Side-chain swaps in a nanobody designed against Cmr5

The target is the CRISPR type III-B/RAMP module-associated protein Cmr5.

Target sequence: MVQNNLDYFCAEYGMEIAKCAKCKSDETTIQKSLGVLQEDGLFAFILYLESKNDACIKKEIAQLLNKVELTQNANEKNLRKNIQEITRNINDMFLAKDLIEKTLVYARYHAKALKDEEK

Starting nanobody, numbered sequentially along the chain: QVQLQESGGGLVQPGGSLRLSCTASESIDSILHMGWYRQISGKERELVARIWIGYEYTDYSDSVKGRFTITRDNTKNTVYLQMNSLKRGDTAVYYCNALDLGSPDADKIWGQGTQVTVSS

Modelled complex:
């Protein structure tokens, strides 16, 4: 039986992000957004994604947050507002940051694998 | 699949206290969060309190902050809801809930509910 924890769950959303990056944004955008998240935090991360106009990553992040019930009815258009609400509670902020970080790590690995398959 | 069993409900006077228990039938290693919702008659279920297992922190609805405390027993797959300073508005069916990431689709699991009645 597969490990029943957050890694499995985040890996699924990471795969979906990698598929989006292949179509509208590249592995570089995933890598840079992960760096912003790690160094500058959750709100800076969403602002970075908006500066790149990357609706696909935002969509998958919103779906992840809804599924784990950190948000309700989040989507790529209202994600910033939802992130702002999350940052009002430090525990929610750390949880969201951790989940998104894990997901982006998997997205980067999947994006590399997909790129290699096209070769 | 994990199953949830609640206990501890009952009748209590305003200002009184109750403690609810919820025990999972299996290890909670795959549970992201576990906690309590309530359904006040004529209303939708609402979150009361929730503990995030892997992150060791809790959140509460505004209506119960300072009066209710959720805790867990690391050795018993059990969470507790200590309800103090109970008000008539707390009368509801209280449901234990868990989000199980071990299911293929990250299933929400519900207990059967336990009635809490606050009346004089």
């Amino acid at each position: 039986m597969v490990q029943n924890n957050l890694d499995y769950f985040c890996a699924e959303y990471g795969m979906e992000i990698a598929k989006c990056a292949k179509c509208k944004s590249d592995e570089t955008t995933i890598q840079k957004s992960l760096g912003v998240l790690q160094e500058d935090g959750l709100f800076a991360f969403i602002l970075y994604l908006e500066s790149k106009n990357d609706a696909c990553i935002k969509k998958e992040i919103a779906q992840l947050l809804n599924k784990v019930e950190l948000t309700q009815n989040a989507n790529e258009k209202n994600l910033r507002k939802n992130i702002q609400e999350i940052t009002r509670n430090i525990n929610d902020m750390f949880l969201a940051k951790d989940l998104i970080e894990k997901t982006l790590v998997y997205a980067r690995y999947h994006a590399k694998a997909l790129k290699d398959e096209e070769k | 699949q994990v199953q949830l069993q609640e206990s501890g409900g009952g009748l209590v006077q305003p200002g009184g206290s109750l403690r609810l228990s919820c025990t999972a039938s299996e290890s909670i290693d795959s549970i992201l969060h576990m906690g309590w919702y309530r359904q006040i008659s004529g209303k939708e279920r609402e979150l009361v309190a929730r503990i995030w297992i892997g992150y060791e922190y809790t959140d509460y609805s505004d209506s119960v902050k300072g009066r209710f405390t959720i805790t867990r027993d690391n050795t018993k797959n059990t969470v507790y809801l200590q309800m103090n300073s109970l008000k008539r508005g707390d009368t509801a069916v209280y449901y234990c809930n868990a989000l199980d990431l071990g299911s293929p689709d990250a299933d929400k699991i519900w207990g059967q509910g336990t009635q809490v009645t606050v009346s004089s």

All structures and binding effects described here are computed predictions, not measurements.

What happens when binder Trp52, in CDR2, is changed to Lys? The starting design has no reliable placement on the target, so the tryptophan's contacts are unknown.

Result: Predicted binding is reduced, and the starting sequence remains the working design. The mutant cannot be placed either, so no contacts explain the loss.

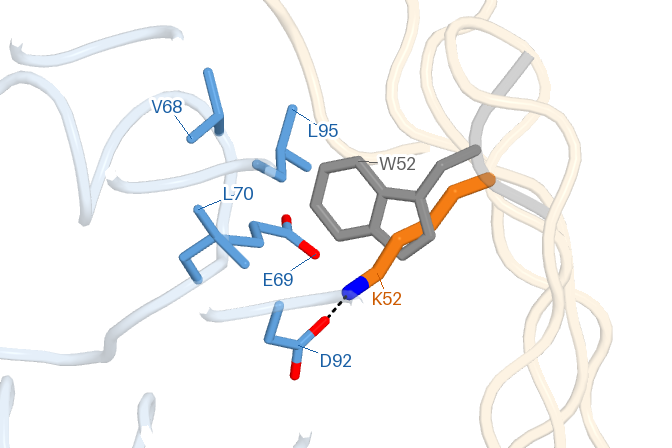
Binder Trp52 to Lys near target Val68, Leu70 and Leu95, with the old side chain gray, the new one orange and target residues blue. Only one of the repeated predictions is pictured each time, with dashes for its possible hydrogen bonds; the discussion ignores those that don't recur across predictions.

How does binder Leu32 to Arg, in CDR1, fare? This leucine's partners are likewise unknown.

Result: The mutant is less likely to bind, by the model, and is dropped. Its placement stays uncertain, leaving the cause open.

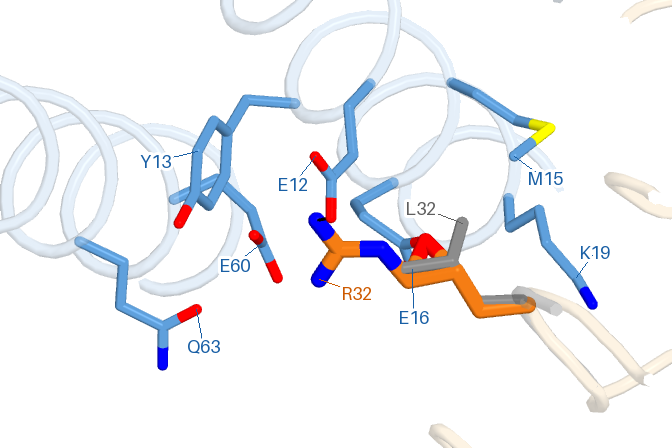
Binder Leu32 to Arg near target Glu12, Glu16 and Glu60, with the old binder laid onto the new pose.

What follows from pairing binder Gly54 to Glu in CDR2 with Ser103 to Gly in CDR3? Neither original residue has contacts that can be assigned.

Result: Predicted binding is greatly improved, and this becomes the working design. The nanobody now has a defined pose, with Glu54 against target Val2 and Gly103 making no lasting contact. Moving a flexible glycine between loops may help them fit, but neither swap can be credited alone.

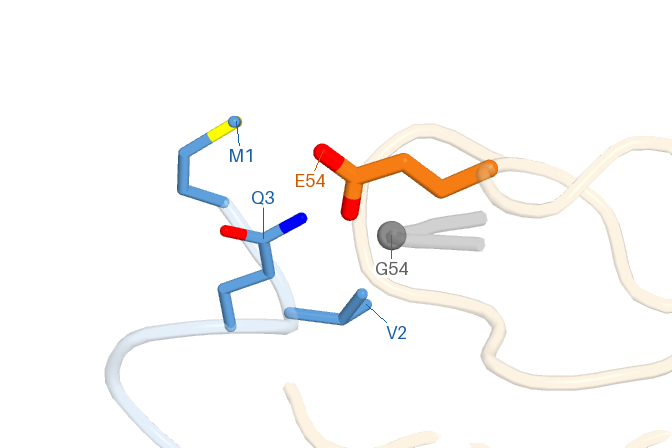
Binder Gly54 to Glu beside target Met1, Val2 and Gln3.

What is the effect of binder Pro104 to Gln with Lys108 to Met, both in CDR3? The proline grazes target Tyr8 and Phe9, while the lysine lies against target Glu69 in a salt bridge.

Result: Predicted affinity decreases sharply, and the pose becomes uncertain. Methionine cannot keep the charge pairing, which is a plausible cause, though losing proline's rigidity may also matter.

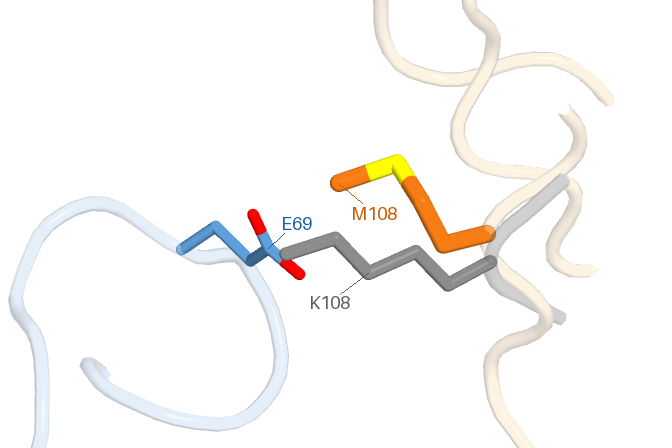
Binder Lys108 to Met beside target Glu69.

What does a charge reversal in CDR3, binder Asp100 to Lys, do? The aspartate has no persistent contact with the target.

Result: By the model, this mutant is much less likely to bind. Lys100 finds no steady partner either. Binder Asp107 gains a salt bridge to target Lys67, but binder Tyr57 loses its hydrogen bond and packing with target Asp92, and binder Asp62 loses its bridge to target Arg88. The harm therefore seems indirect.

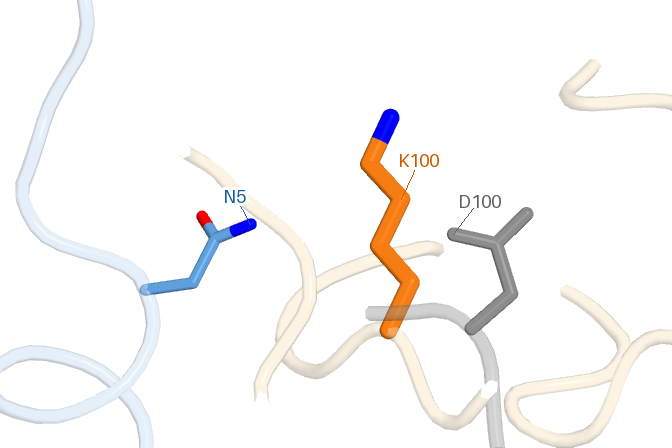
Binder Asp100 to Lys near target Asn5.

How do binder Tyr57 to Leu, Leu99 to Asp and Pro104 to Arg fare together? In CDR2, the tyrosine rests on target Asn91 and Asp92, hydrogen bonding to the latter. In CDR3, the leucine meets target Val68 and Glu69, and the proline brushes target Tyr8 and Phe9.

Result: Predicted binding is greatly reduced, with no dependable pose. An aspartate beside a valine and a like-charged glutamate looks unfavorable, but its effect is not isolated.

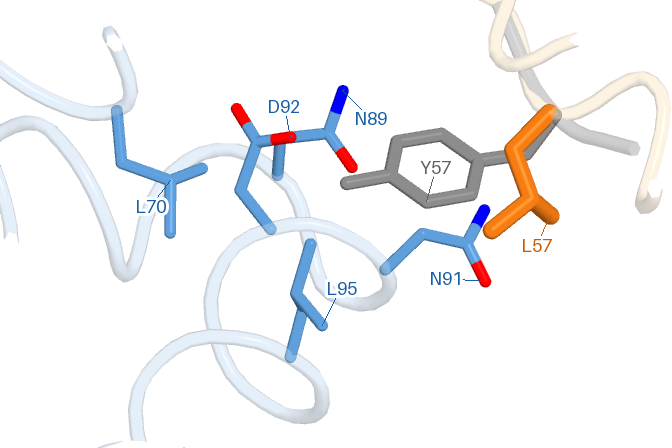
Binder Tyr57 to Leu near target Asn91, Asp92 and Leu95, with the mutant laid onto the earlier design's pose.

What about binder Ser30 to Met and Leu32 to Arg in CDR1, plus Tyr57 to Phe? The serine skims target Val2, the leucine sits against target Leu6 and Val68, and the tyrosine contacts target Asn91 and hydrogen bonds to target Asp92.

Result: The model finds this mutant far less likely to bind and cannot settle its position. Arginine probably suits the nonpolar patch poorly, in keeping with its earlier loss alone, although the other swaps may contribute.

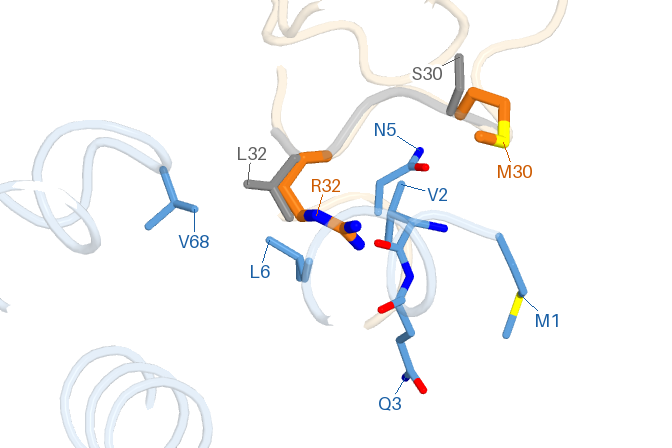
Binder Leu32 to Arg and Ser30 to Met near target Val2, Leu6 and Val68, with the mutant laid onto the earlier design's pose.

What happens with binder Leu32 to Phe alone? The swap replaces the branched side chain touching target Leu6 and Val68 with an aromatic ring.

Result: There is a large decrease in predicted affinity, and no clear pose survives. Since both arginine and phenylalanine lose here, the site may need leucine's size and shape as well as its nonpolar character.

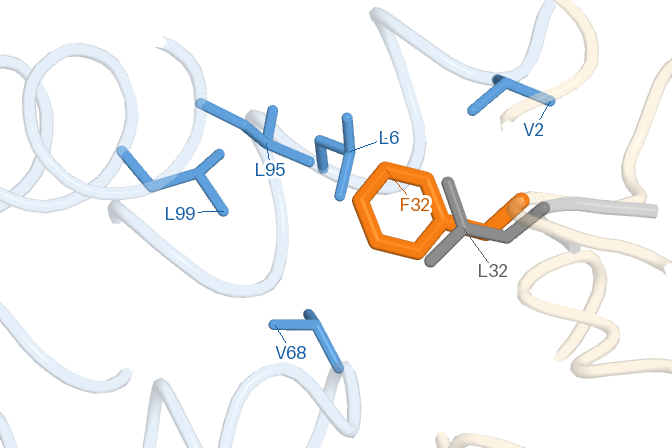
Binder Leu32 to Phe among target Leu6, Val68, Leu95 and Leu99.

How does exchanging one aromatic for another, binder Trp52 to Tyr, turn out? In the working design, the tryptophan lies against target Leu70 and Leu95.

Result: Predicted binding is strongly reduced. Tyr52 keeps target Leu95 but loses Leu70. Binder Leu32 picks up target Val2, yet binder His33 loses its hydrogen bond to the target Val68 backbone, and binder Tyr57 lets go of target Asp92. The larger indole probably spans both leucines and steadies the neighboring contacts.

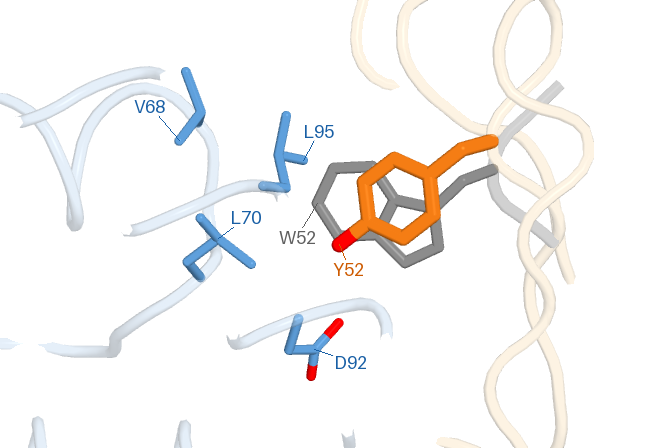
Binder Trp52 to Tyr near target Val68, Leu70, Asp92 and Leu95.

What comes of binder Ser30 to Tyr with Leu99 to His? The serine lightly touches target Val2, and the leucine rests against target Val68 and Glu69.

Result: The mutant is much less likely to bind, by the model, and has no trustworthy placement. A polar ring may replace leucine poorly, or tyrosine may crowd CDR1; the paired swaps leave this unresolved.

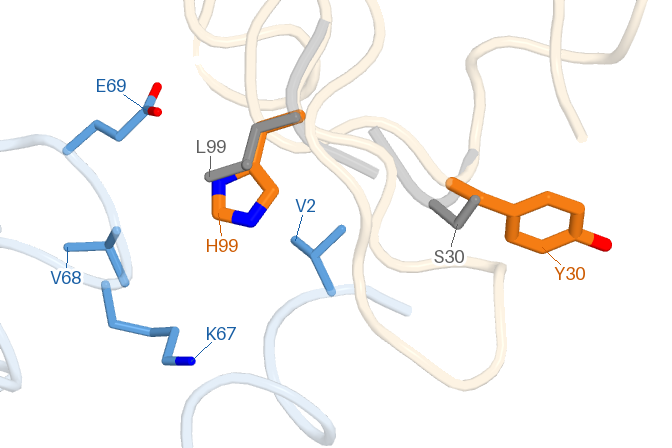
Binder Ser30 to Tyr and Leu99 to His near target Val2, Val68 and Glu69, with the mutant laid onto the earlier design's pose.

What is the effect of binder Asp29 to Ser, Tyr57 to Ile and Pro104 to Arg? The aspartate, in CDR1, grazes target Val2. The tyrosine meets target Asn91 and hydrogen bonds to target Asp92, and the proline skims target Tyr8 and Phe9.

Result: Predicted affinity increases, and all three swaps enter the working design. Ile57 nestles against target Asn91, Phe94 and Leu95, Ser29 brushes target Val2 and Asn5, and Arg104 has no stable partner. Binder Trp52 adds target Val68, while binder Tyr55 gains target Phe94 and a hydrogen bond to target Asp98. Binder Leu32, Asp59 and Asp62 lose their links to target Leu6, Asn89 and Arg88, respectively. Better nonpolar packing may outweigh those losses, though no single swap can claim the gain.

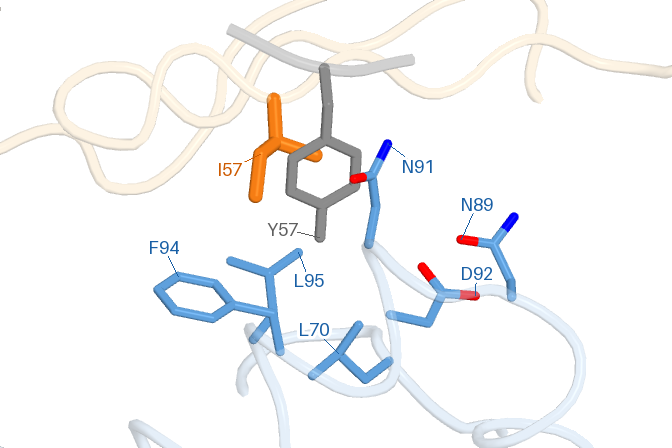
Binder Tyr57 to Ile near target Asn91, Asp92, Phe94 and Leu95.

What does binder Ile28 to Phe do in CDR1? The isoleucine makes no sustained contact with the target.

Result: Predicted binding is essentially unchanged, so the working design keeps Ile28. The new ring only grazes target Val2, probably too lightly to matter.

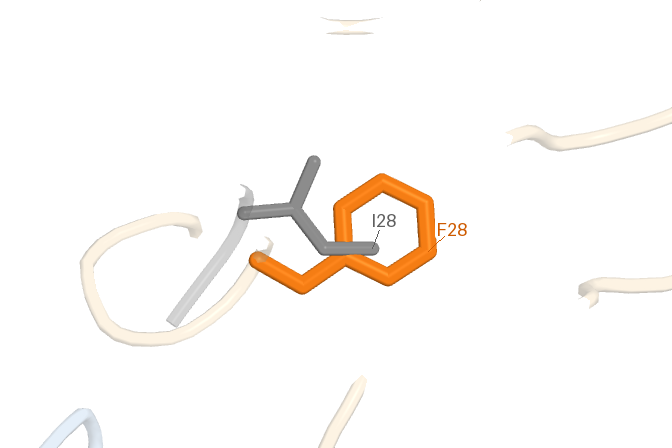
Binder Ile28 to Phe, with no target residue close enough to be drawn.

How does CDR3 respond to binder Leu101 to Phe, Arg104 to Asp and Lys108 to Arg? The leucine contacts target Leu6 and Phe9, the arginine has no regular partner, and the lysine forms a salt bridge with target Glu69.

Result: Predicted affinity decreases steeply, and the binding geometry is no longer clear. Added bulk or a negative charge near the target's glutamates could be responsible, but there are no contacts to decide between them.

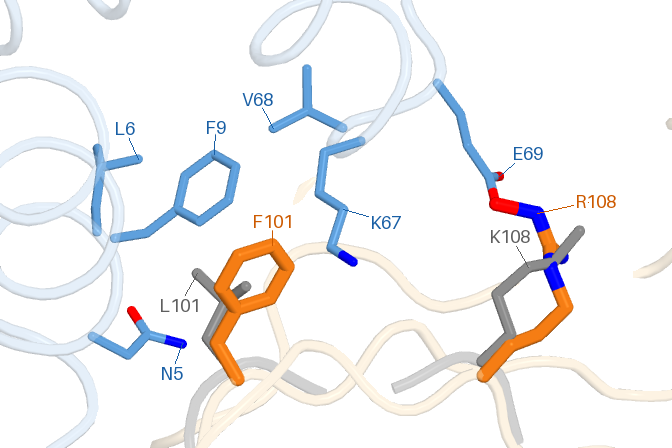
Binder Leu101 to Phe and Lys108 to Arg near target Leu6, Phe9 and Glu69.

What if binder Leu101 to Phe comes with Ile57 to Val and Arg104 to Tyr? The leucine lies on target Leu6 and Phe9, the isoleucine on target Asn91, Phe94 and Leu95, and the arginine remains unengaged.

Result: Predicted binding is greatly reduced. Phe101 contacts target Asn5, Leu6, Phe9 and Val68, with a backbone hydrogen bond to that asparagine, and Tyr104 brushes target Tyr8 and Phe9. Val57 retains only target Asn91. Despite new hydrogen bonds elsewhere, binder Trp52 loses target Val68, and binder Tyr55 loses target Leu6 and Phe94. The added contacts apparently cannot offset thinner CDR2 packing, though the swaps' shares are unknown.

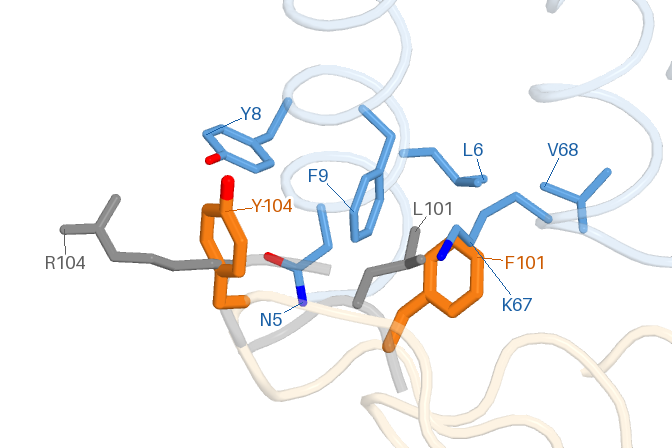
Binder Leu101 to Phe and Arg104 to Tyr near target Asn5, Leu6, Tyr8 and Phe9.

What does binder Asp100 to Lys do in the present working design? The aspartate still lacks a steady target partner.

Result: This mutant is more likely to bind, by the model, and becomes the working design. Lys100 only skims target Asn5, but binder Arg104 now lies against target Tyr13, makes a backbone hydrogen bond to it and forms a salt bridge with target Glu60. Binder Ala106 loses contact with target Lys67. The same swap was harmful when binder position 104 held proline, so it may work by redirecting the arginine, although the two backgrounds also differ at positions 29 and 57.

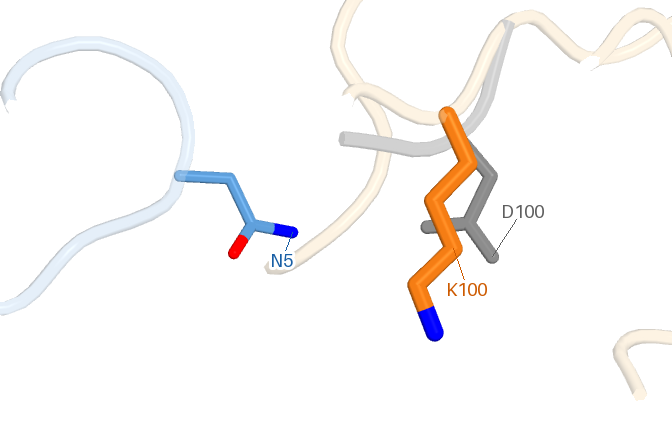
Binder Asp100 to Lys beside target Asn5.

What follows from binder Tyr55 to Val, Gly103 to Tyr and Arg104 to Ala? The CDR2 tyrosine touches target Leu6, Phe94 and Leu95 and hydrogen bonds to target Asp98. The glycine grazes target Tyr8, Phe9 and Glu12, and the arginine engages target Glu12, Tyr13, Glu60 and Gln63.

Result: Predicted affinity decreases greatly. Val55 just reaches target Leu95, Tyr103 rests on target Tyr8, and Ala104 keeps only target Glu12. Binder Leu99 gains target Glu69, while binder Trp52 and Ile57 lose target Val68 and Phe94, respectively. Shortening two well-connected side chains is the likely cause, though neither is tested alone.

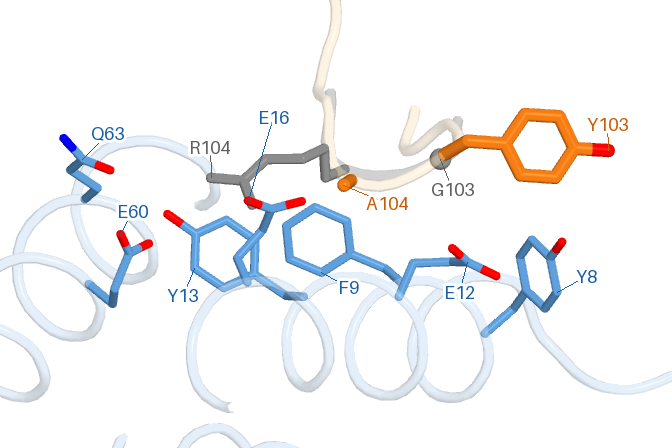
Binder Arg104 to Ala and Gly103 to Tyr near target Tyr8, Glu12, Tyr13 and Glu60.

How does binder Ile31 to Leu, in CDR1, fare? The isoleucine has no consistent contact with the target.

Result: Predicted affinity stays about the same, and the swap is not kept. Leu31 brushes target Val2, which also gains a backbone-to-backbone hydrogen bond with binder Ser29 and contact with binder Glu54. Extra contacts at this end of the target seem to add little.

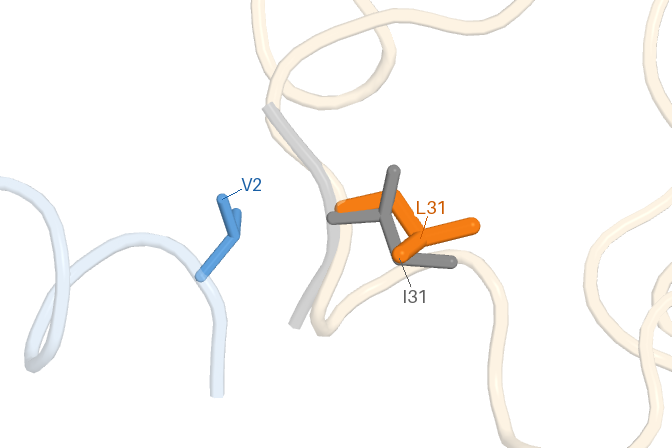
Binder Ile31 to Leu beside target Val2.

The best design overall carries Asp29 to Ser, Gly54 to Glu, Tyr57 to Ile, Asp100 to Lys, Ser103 to Gly and Pro104 to Arg. It has a confidently modelled interface and is predicted to be far more likely to bind than the starting nanobody.

Final sequence: QVQLQESGGGLVQPGGSLRLSCTASESISSILHMGWYRQISGKERELVARIWIEYEITDYSDSVKGRFTITRDNTKNTVYLQMNSLKRGDTAVYYCNALKLGGRDADKIWGQGTQVTVSS

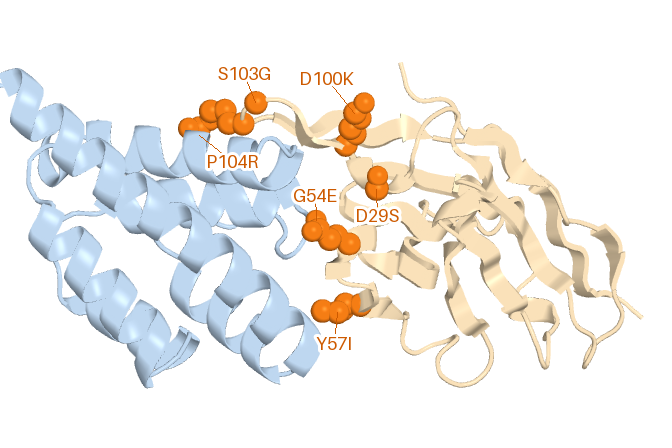
The whole final complex, with the target pale blue, the binder pale orange and side chains that differ from the start as orange spheres.

The predictions favor a binder that covers the nonpolar surface of target Leu6, Phe9, Val68, Leu70, Phe94 and Leu95 with closely fitted side chains. In CDR2, that means a broad tryptophan at 52, an isoleucine at 57 and a tyrosine at 55 that also hydrogen bonds to target Asp98. Binder leucines at 32, 99 and 101 complete the cover, and binder His33 hydrogen bonds to the target Val68 backbone.

Around that patch, the model favors complementary charges: binder Arg104 with target Glu60, binder Asp105 with target Lys67, and binder Lys108 with target Glu69. Binder Lys100 helps only in the background that includes Arg104, so a swap's value can depend on the rest of the design.

The predictions argue against arginine or phenylalanine at binder position 32 and against lysine or tyrosine at 52. On the weaker evidence of combined swaps, they also disfavor polar residues at 99, phenylalanine at 101, replacing Lys108, and trimming 55 or 57 to valine or 104 to alanine. Reaching for target Val2 from binder positions 28 and 31 brings no clear predicted benefit.